# Reading a nanobody interface on a thioredoxin-family protein, one mutation at a time

Some target surfaces ask for one kind of chemistry. This one asks for several at once: exposed aromatic and other nonpolar side chains sit right beside charged ones, and the loops between them offer backbone groups that want hydrogen-bond partners. A binder has to cover the greasy parts, answer the charges and still fit closely against the loops.

The target is a thioredoxin family protein from Bacteroidota, and the binder is a nanobody, a single antibody domain that makes its contacts mostly through three loops, CDR1 to CDR3. Proteins of this family typically carry a pair of nearby cysteines that do redox chemistry.

Target sequence: MAVSNVNDSEFNKALKTHDDVIVKYYADWCGACRLYAPIFKRLSEDKRFKKVKFLEVNIDHCPRAKGKVKIDFIPFVATFKNGELLDAMPTTQQTKTVIMLEELVRYDALIEHNYR

Starting nanobody: QVQLVESGGGSVQAGGSLRLSCAASGYTSSILAVGWFRQAPGKEREGVAALIIKHGITYYADSVKGRFTVSLDNAKNTVYLQMNSLKPEDTALYYCAAKLSSSGDAELPKYYDYWGQGTQVTVSA

Residues are numbered sequentially along each chain, not by an antibody scheme.

On the target, the site runs from Trp29 to Ala32, through Lys70 to Pro75, and on to Pro90 to Lys96. In the starting model, the binder's Leu32, Ala33, Ile52, Lys99 and Ala106 gather around the target's Phe73. His55 meets Asp72, Glu107 pairs with Lys96, and the stretch from Ser102 to Asp105 hydrogen-bonds along the target's loops.

Nothing here was measured in a lab: a structure prediction model supplied the structures, and its own rating of the interface decided each outcome. Each round changes the running best, and a mutation is carried forward only if it improves that prediction.

## Round 1: serine 103 to arginine

Ser103 sits in CDR3, where its side chain hydrogen-bonds to the backbone of the target's Ala32, next to the cysteines. The mutation replaces a small polar side chain with a long, positively charged one.

The serine 103 to arginine variant looks like a far worse binder than the running best, as predicted. The model no longer settles on a confident placement for the nanobody, so there are no new contacts to read. Arginine is much larger than serine, and the likely problem is that it doesn't fit here. Ser103 stays.

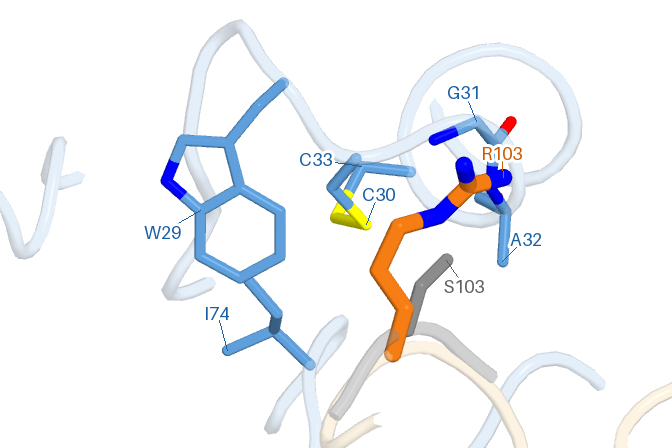
Serine 103 to arginine, with the old side chain in gray, the new one in orange and the target's Trp29, Cys30, Gly31, Ala32, Cys33 and Ile74 in blue, the variant laid onto the earlier design's pose. Only one of the repeated predictions is pictured each time, with dashes for its possible hydrogen bonds; only those that persist from model to model count as bonds in the text.

## Round 2: isoleucine 52 to serine

Ile52, in CDR2, lies against the target's Asp72 and Phe73. The mutation trades a bulky nonpolar side chain for a small polar one.

If isoleucine 52 is changed to serine, binding is predicted to go up. Ser52 still touches Asp72 and Phe73, and it now also hydrogen-bonds to Asp72. Elsewhere the binder's Leu32 loses its contact with Phe73, and Asp105 loses its packing against Thr92. A plausible reason for the net gain is that a hydroxyl suits a charged aspartate better than a purely nonpolar side chain does. Ser52 is carried forward.

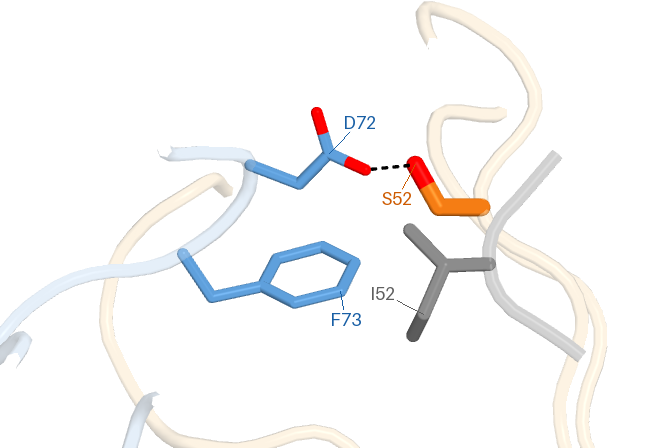
Isoleucine 52 to serine, beside the target's Asp72 and Phe73.

## Round 3: serine 103 to leucine

This round returns to Ser103 and its hydrogen bond to the backbone of the target's Ala32. Leucine is larger than serine and has no polar group in its side chain.

Per the run, serine 103 to leucine appears to compromise predicted binding, and severely. Again the predicted complex has no trustworthy pose. Leucine carries no charge, so charge can't be the whole story at this position; bulk is the feature it shares with arginine, and probably what hurts. Ser103 stays.

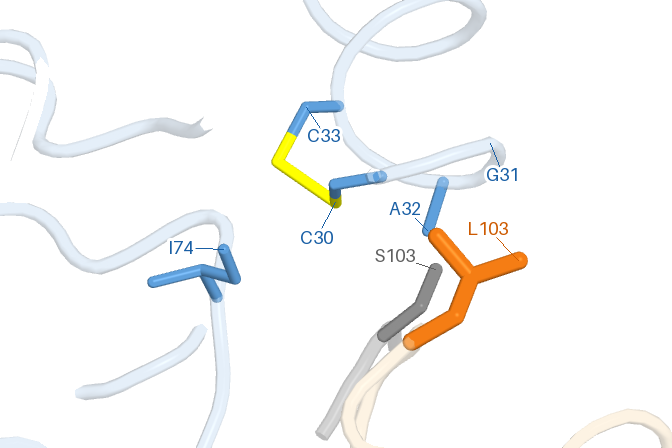
Serine 103 to leucine, near the target's Cys30, Gly31, Ala32, Cys33 and Ile74, with the variant laid onto the earlier design's pose.

## Round 4: glutamate 107 to leucine

Glu107, in CDR3, forms a salt bridge with the target's Lys96 and a hydrogen bond to Gln93. Leucine is of roughly similar size but uncharged and nonpolar.

The glutamate 107 to leucine variant looks like a much worse binder than the running best, according to the prediction. The model can't place it with confidence. Leucine can't pair with a lysine or hydrogen-bond to a glutamine, and losing both interactions is the likely cause. Glu107 stays.

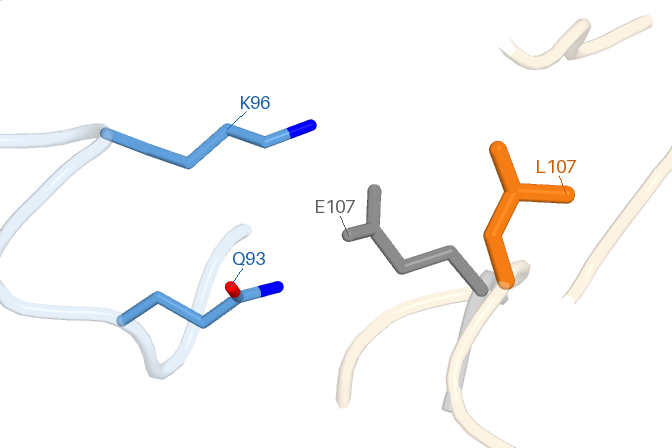
Glutamate 107 to leucine, facing the target's Gln93 and Lys96, with the variant laid onto the earlier design's pose.

## Round 5: histidine 55 to tyrosine, with aspartate 105 to glutamate

Two mutations arrive together. His55, in CDR2, packs on the target's Asp72 and hydrogen-bonds to it. Asp105, in CDR3, hydrogen-bonds to Thr92. Tyrosine brings a larger aromatic ring; glutamate keeps the negative charge on a longer side chain.

If histidine 55 becomes tyrosine and aspartate 105 becomes glutamate, binding is predicted to go down sharply. No dependable pose comes back, so the contacts can't show which change is responsible. The longer acid may not fit where aspartate did, but this pair alone can't prove it. Neither mutation is kept.

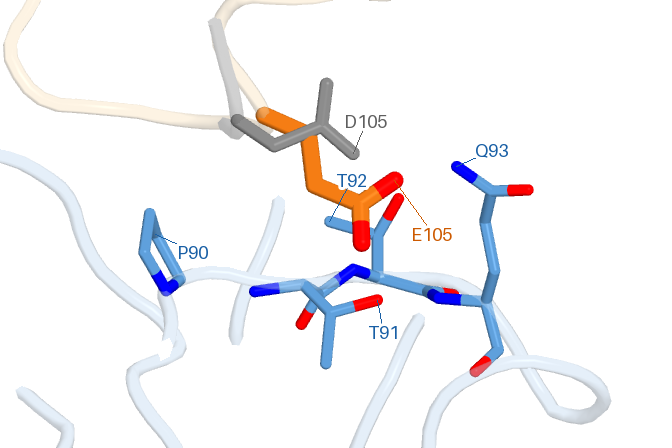
Aspartate 105 to glutamate, close to the target's Pro90, Thr91, Thr92 and Gln93, with the variant laid onto the earlier design's pose.

## Round 6: lysine 54 to glycine

Lys54, in CDR2, makes only a slight contact with the target's Asp72. Glycine removes the side chain altogether, along with its positive charge.

Per the run, lysine 54 to glycine appears to compromise predicted binding by a wide margin. Confidence in the complex collapses here too. Lysine and aspartate carry opposite charges, so some attraction may be lost, but so faint a contact doesn't explain so large a drop. Lys54 stays.

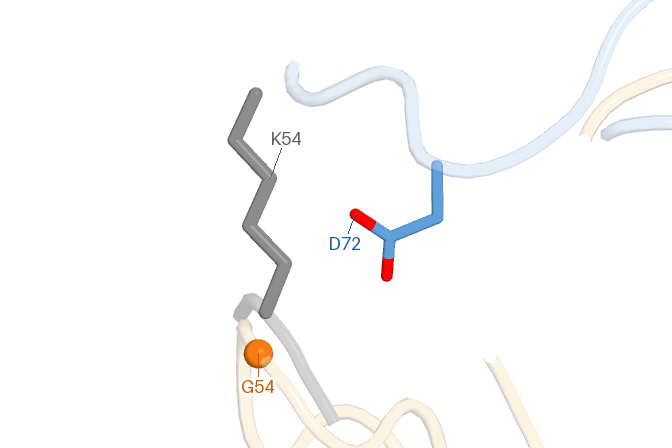
Lysine 54 to glycine, near the target's Asp72, with the variant laid onto the earlier design's pose.

## Round 7: serine 102 to leucine, with serine 103 to methionine

Two neighbors in CDR3 change together. Ser102 hydrogen-bonds through its backbone to the backbone of the target's Ile74, while Ser103 uses its side chain to reach the backbone of Ala32. Both replacements are larger and nonpolar.

The double variant looks like a far worse binder than the running best in this prediction, with no clear placement on the target. Added bulk is again a reasonable suspect, and at position 103 it fits the earlier rounds, though the two changes can't be separated here. Both serines stay.

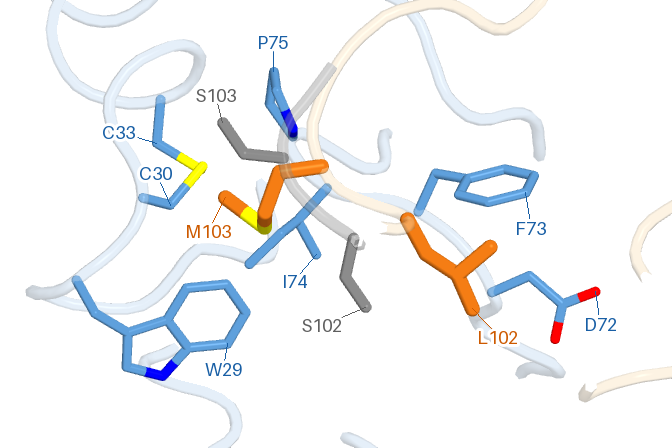
Serine 102 to leucine and serine 103 to methionine, around the target's Trp29, Cys30, Cys33, Asp72, Phe73, Ile74 and Pro75, with the variant laid onto the earlier design's pose.

## Round 8: leucine 108 to lysine

Leu108, near the end of CDR3, rests against the target's Gln93. Lysine swaps its nonpolar side chain for a long, charged one.

If leucine 108 is changed to lysine, binding is predicted to go down, and by a lot. The model loses its grip on the pose. A charge may be unwelcome where a nonpolar side chain sat, but one contact with Gln93 is too little to account for the size of the effect. Leu108 stays.

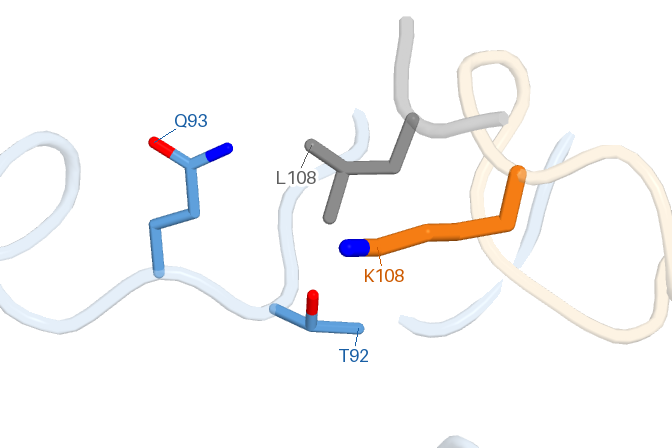
Leucine 108 to lysine, beside the target's Thr92 and Gln93.

## Round 9: glycine 104 to asparagine, with leucine 108 to phenylalanine

Gly104 hydrogen-bonds backbone to backbone with the target's Ile74, and Leu108 packs on Gln93. Asparagine adds a side chain where there was none; phenylalanine keeps position 108 nonpolar but makes it larger and aromatic.

Per the run, this pair appears to compromise predicted binding heavily, and no reliable pose remains. Both mutations add size, which may be the trouble, but nothing separates their effects. Gly104 and Leu108 stay.

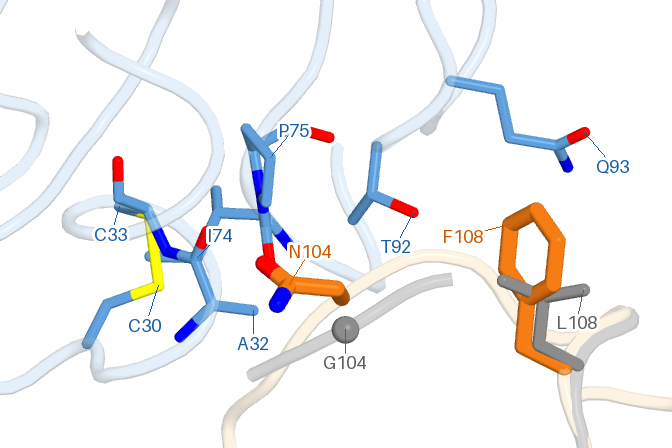
Glycine 104 to asparagine and leucine 108 to phenylalanine, near the target's Cys30, Ala32, Cys33, Ile74, Pro75, Thr92 and Gln93, with the variant laid onto the earlier design's pose.

## Round 10: histidine 55 to tyrosine, with serine 102 to alanine

The tyrosine at position 55 returns with a different partner. His55 still packs on and hydrogen-bonds to the target's Asp72, and Ser102 still makes its backbone bond to Ile74. Alanine is slightly smaller than serine and lacks the hydroxyl.

The double variant looks like a better binder than the running best, by prediction. Tyr55 spreads over Lys70, Ile71 and Asp72. It gives up the histidine's hydrogen bond, but the binder's Tyr59 now makes one to Asp72. Ala102 keeps the backbone bond and gains contact with Trp29, perhaps because a small nonpolar side chain suits that aromatic neighbor. The credit can't be divided between the two. Both are carried forward.

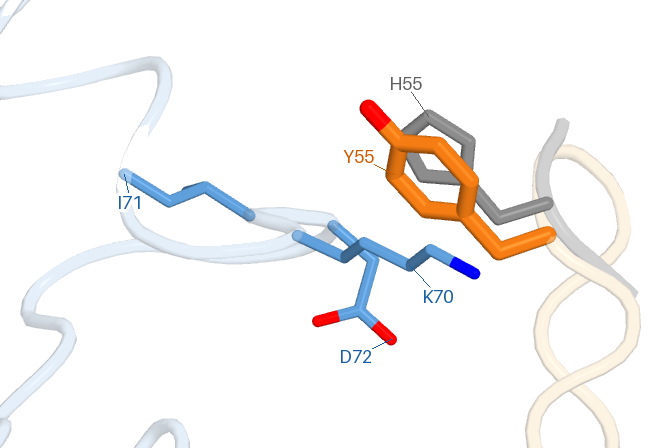
Histidine 55 to tyrosine, against the target's Lys70, Ile71 and Asp72.

## Round 11: serine 103 to alanine

In the running best, the side chain of Ser103 hydrogen-bonds to the backbone of the target's Gly31 and Ala32, and it packs on Cys30. Alanine is small enough to avoid any crowding but has no hydroxyl.

If serine 103 is changed to alanine, binding is predicted to go down, though less drastically than with the bulky replacements. This time the pose survives: Ala103 still packs on Cys30, but the hydrogen bonds are gone. Their loss is the likely reason. Ser103 stays.

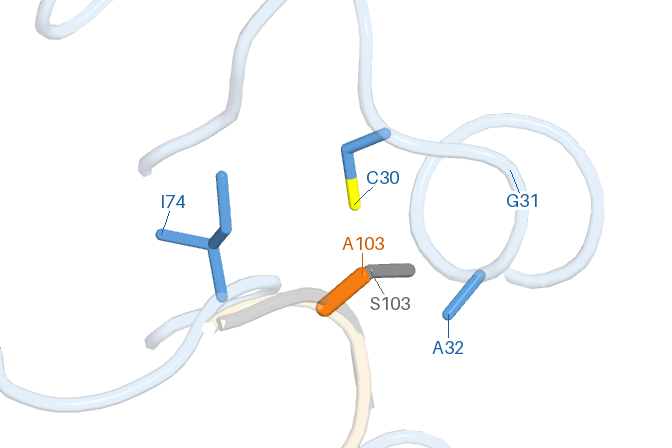
Serine 103 to alanine, by the target's Cys30, Gly31, Ala32 and Ile74.

## Round 12: alanine 106 to proline

Ala106, in CDR3, packs on the target's Phe73. Proline is also nonpolar, but larger and more rigid.

Per the run, alanine 106 to proline appears to boost predicted binding. Pro106 touches both Phe73 and Pro90. Elsewhere, Leu32 regains Phe73, and Asp105 packs on Thr92 again and hydrogen-bonds to Gln93. The extra nonpolar surface on Phe73 and Pro90 probably helps. Pro106 is carried forward.

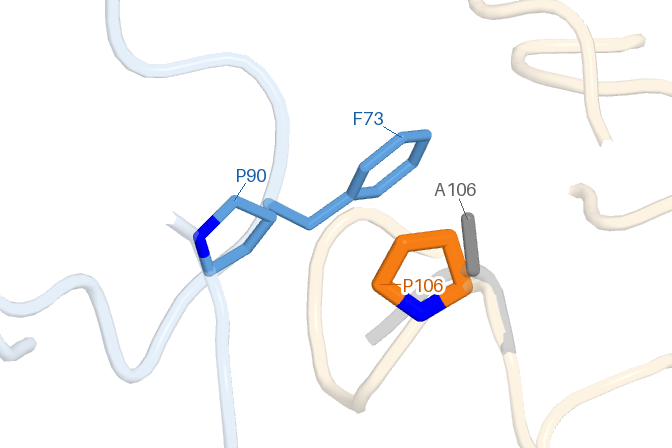
Alanine 106 to proline, over the target's Phe73 and Pro90.

## Round 13: tyrosine 55 to methionine

Tyr55 now packs on the target's Lys70 and Asp72. Methionine is flexible and nonpolar, with neither a ring nor a hydroxyl.

The tyrosine 55 to methionine variant looks like neither a better nor a worse binder than the running best, as modelled. Met55 covers Lys70, Ile71 and Asp72, so contact is largely preserved, which may be why little changes. Tyr55 stays.

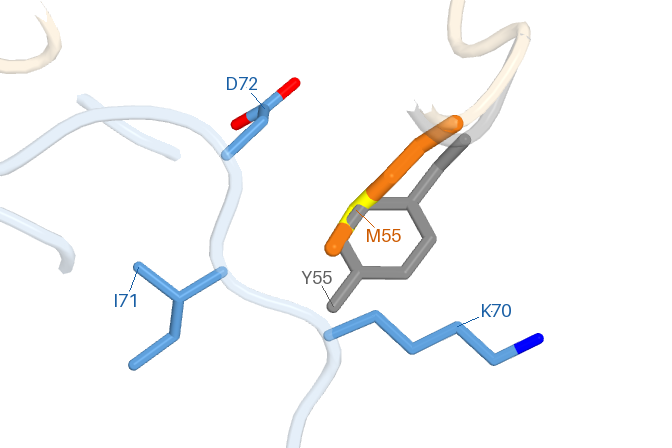
Tyrosine 55 to methionine, at the target's Lys70, Ile71 and Asp72.

## Round 14: tyrosine 55 to histidine

This mutation puts the original histidine back where Tyr55 packs on Lys70 and Asp72, while the other accepted changes remain.

If tyrosine 55 is changed to histidine, binding is predicted to stay flat. His55 packs on the same two residues and hydrogen-bonds to Asp72, while the binder's Tyr59 loses its own bond to Asp72. One hydrogen bond seems to stand in for the other. Tyr55 stays.

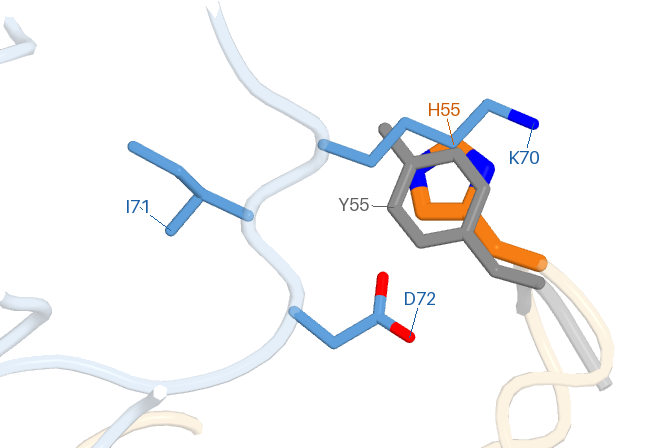
Tyrosine 55 to histidine, at the target's Lys70, Ile71 and Asp72.

## Round 15: tyrosine 59 to tryptophan

Tyr59, in CDR2, hydrogen-bonds to the target's Asp72 and packs on Pro90. Tryptophan is a larger aromatic.

Per the run, tyrosine 59 to tryptophan appears to be neutral for predicted binding. Yet Trp59 loses both contacts and only grazes Lys96. The listed contacts don't explain why this costs nothing. Tyr59 stays.

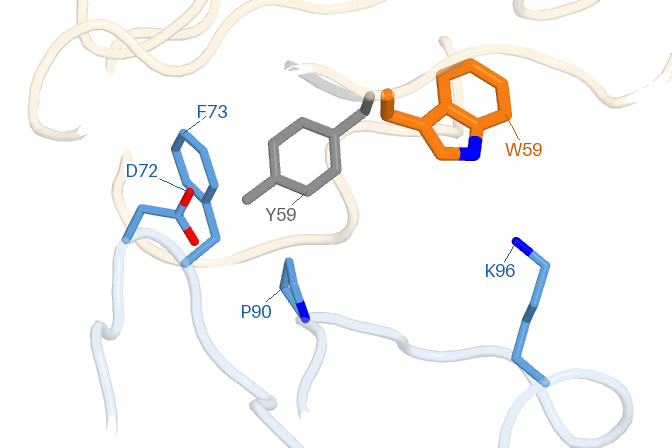
Tyrosine 59 to tryptophan, among the target's Asp72, Phe73, Pro90 and Lys96.

## The final design

The best design overall is the one from round 12, carrying Ser52, Tyr55, Ala102 and Pro106. It is predicted to be a far better binder than the starting nanobody, with a confident modelled interface.

Final nanobody: QVQLVESGGGSVQAGGSLRLSCAASGYTSSILAVGWFRQAPGKEREGVAALSIKYGITYYADSVKGRFTVSLDNAKNTVYLQMNSLKPEDTALYYCAAKLSASGDPELPKYYDYWGQGTQVTVSA

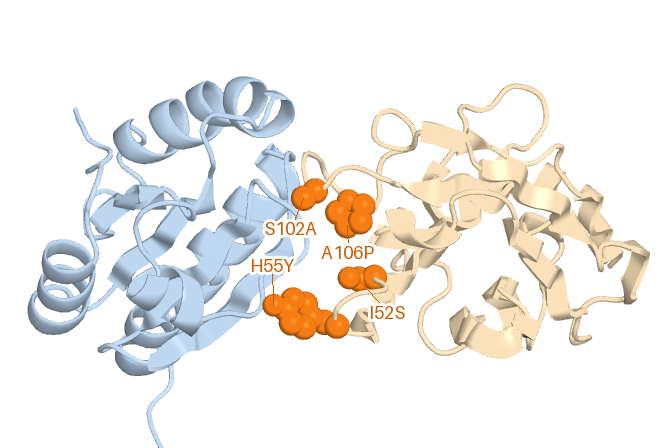
The whole final complex, with the target in pale blue, the binder in pale orange and the side chains that differ from the start as orange spheres.

## What this target wants from a binder

The predictions favor a CDR3 that fits closely against the target's loops. Position 103 is the clearest case: it wants a side chain that is both small and able to hydrogen-bond to the backbone around Ala32. Alanine costs something there, and arginine or leucine far more. Alanine at 102 belongs to a winning pair, while leucine there appeared only in a losing one, so a preference for small side chains is likely but not isolated. Gly104 is best left alone, though its only test was also shared.

Around the charges, position 107 favors an acid to answer Lys96, and position 52 favors a small polar residue beside Asp72. Lys54 also appears to matter, for reasons the contacts leave open. Asp105 is worth keeping: glutamate there failed alongside a tyrosine at 55 that was later accepted with another partner.

For the nonpolar patch, proline at 106 suits Phe73 and Pro90. Leucine at 108 should not become lysine, and phenylalanine there is doubtful. Positions 55 and 59 are more forgiving: tyrosine, histidine and methionine look equivalent at the first, tyrosine and tryptophan at the second. What the predictions say to avoid is bulk at 103 and the loss of the acid at 107.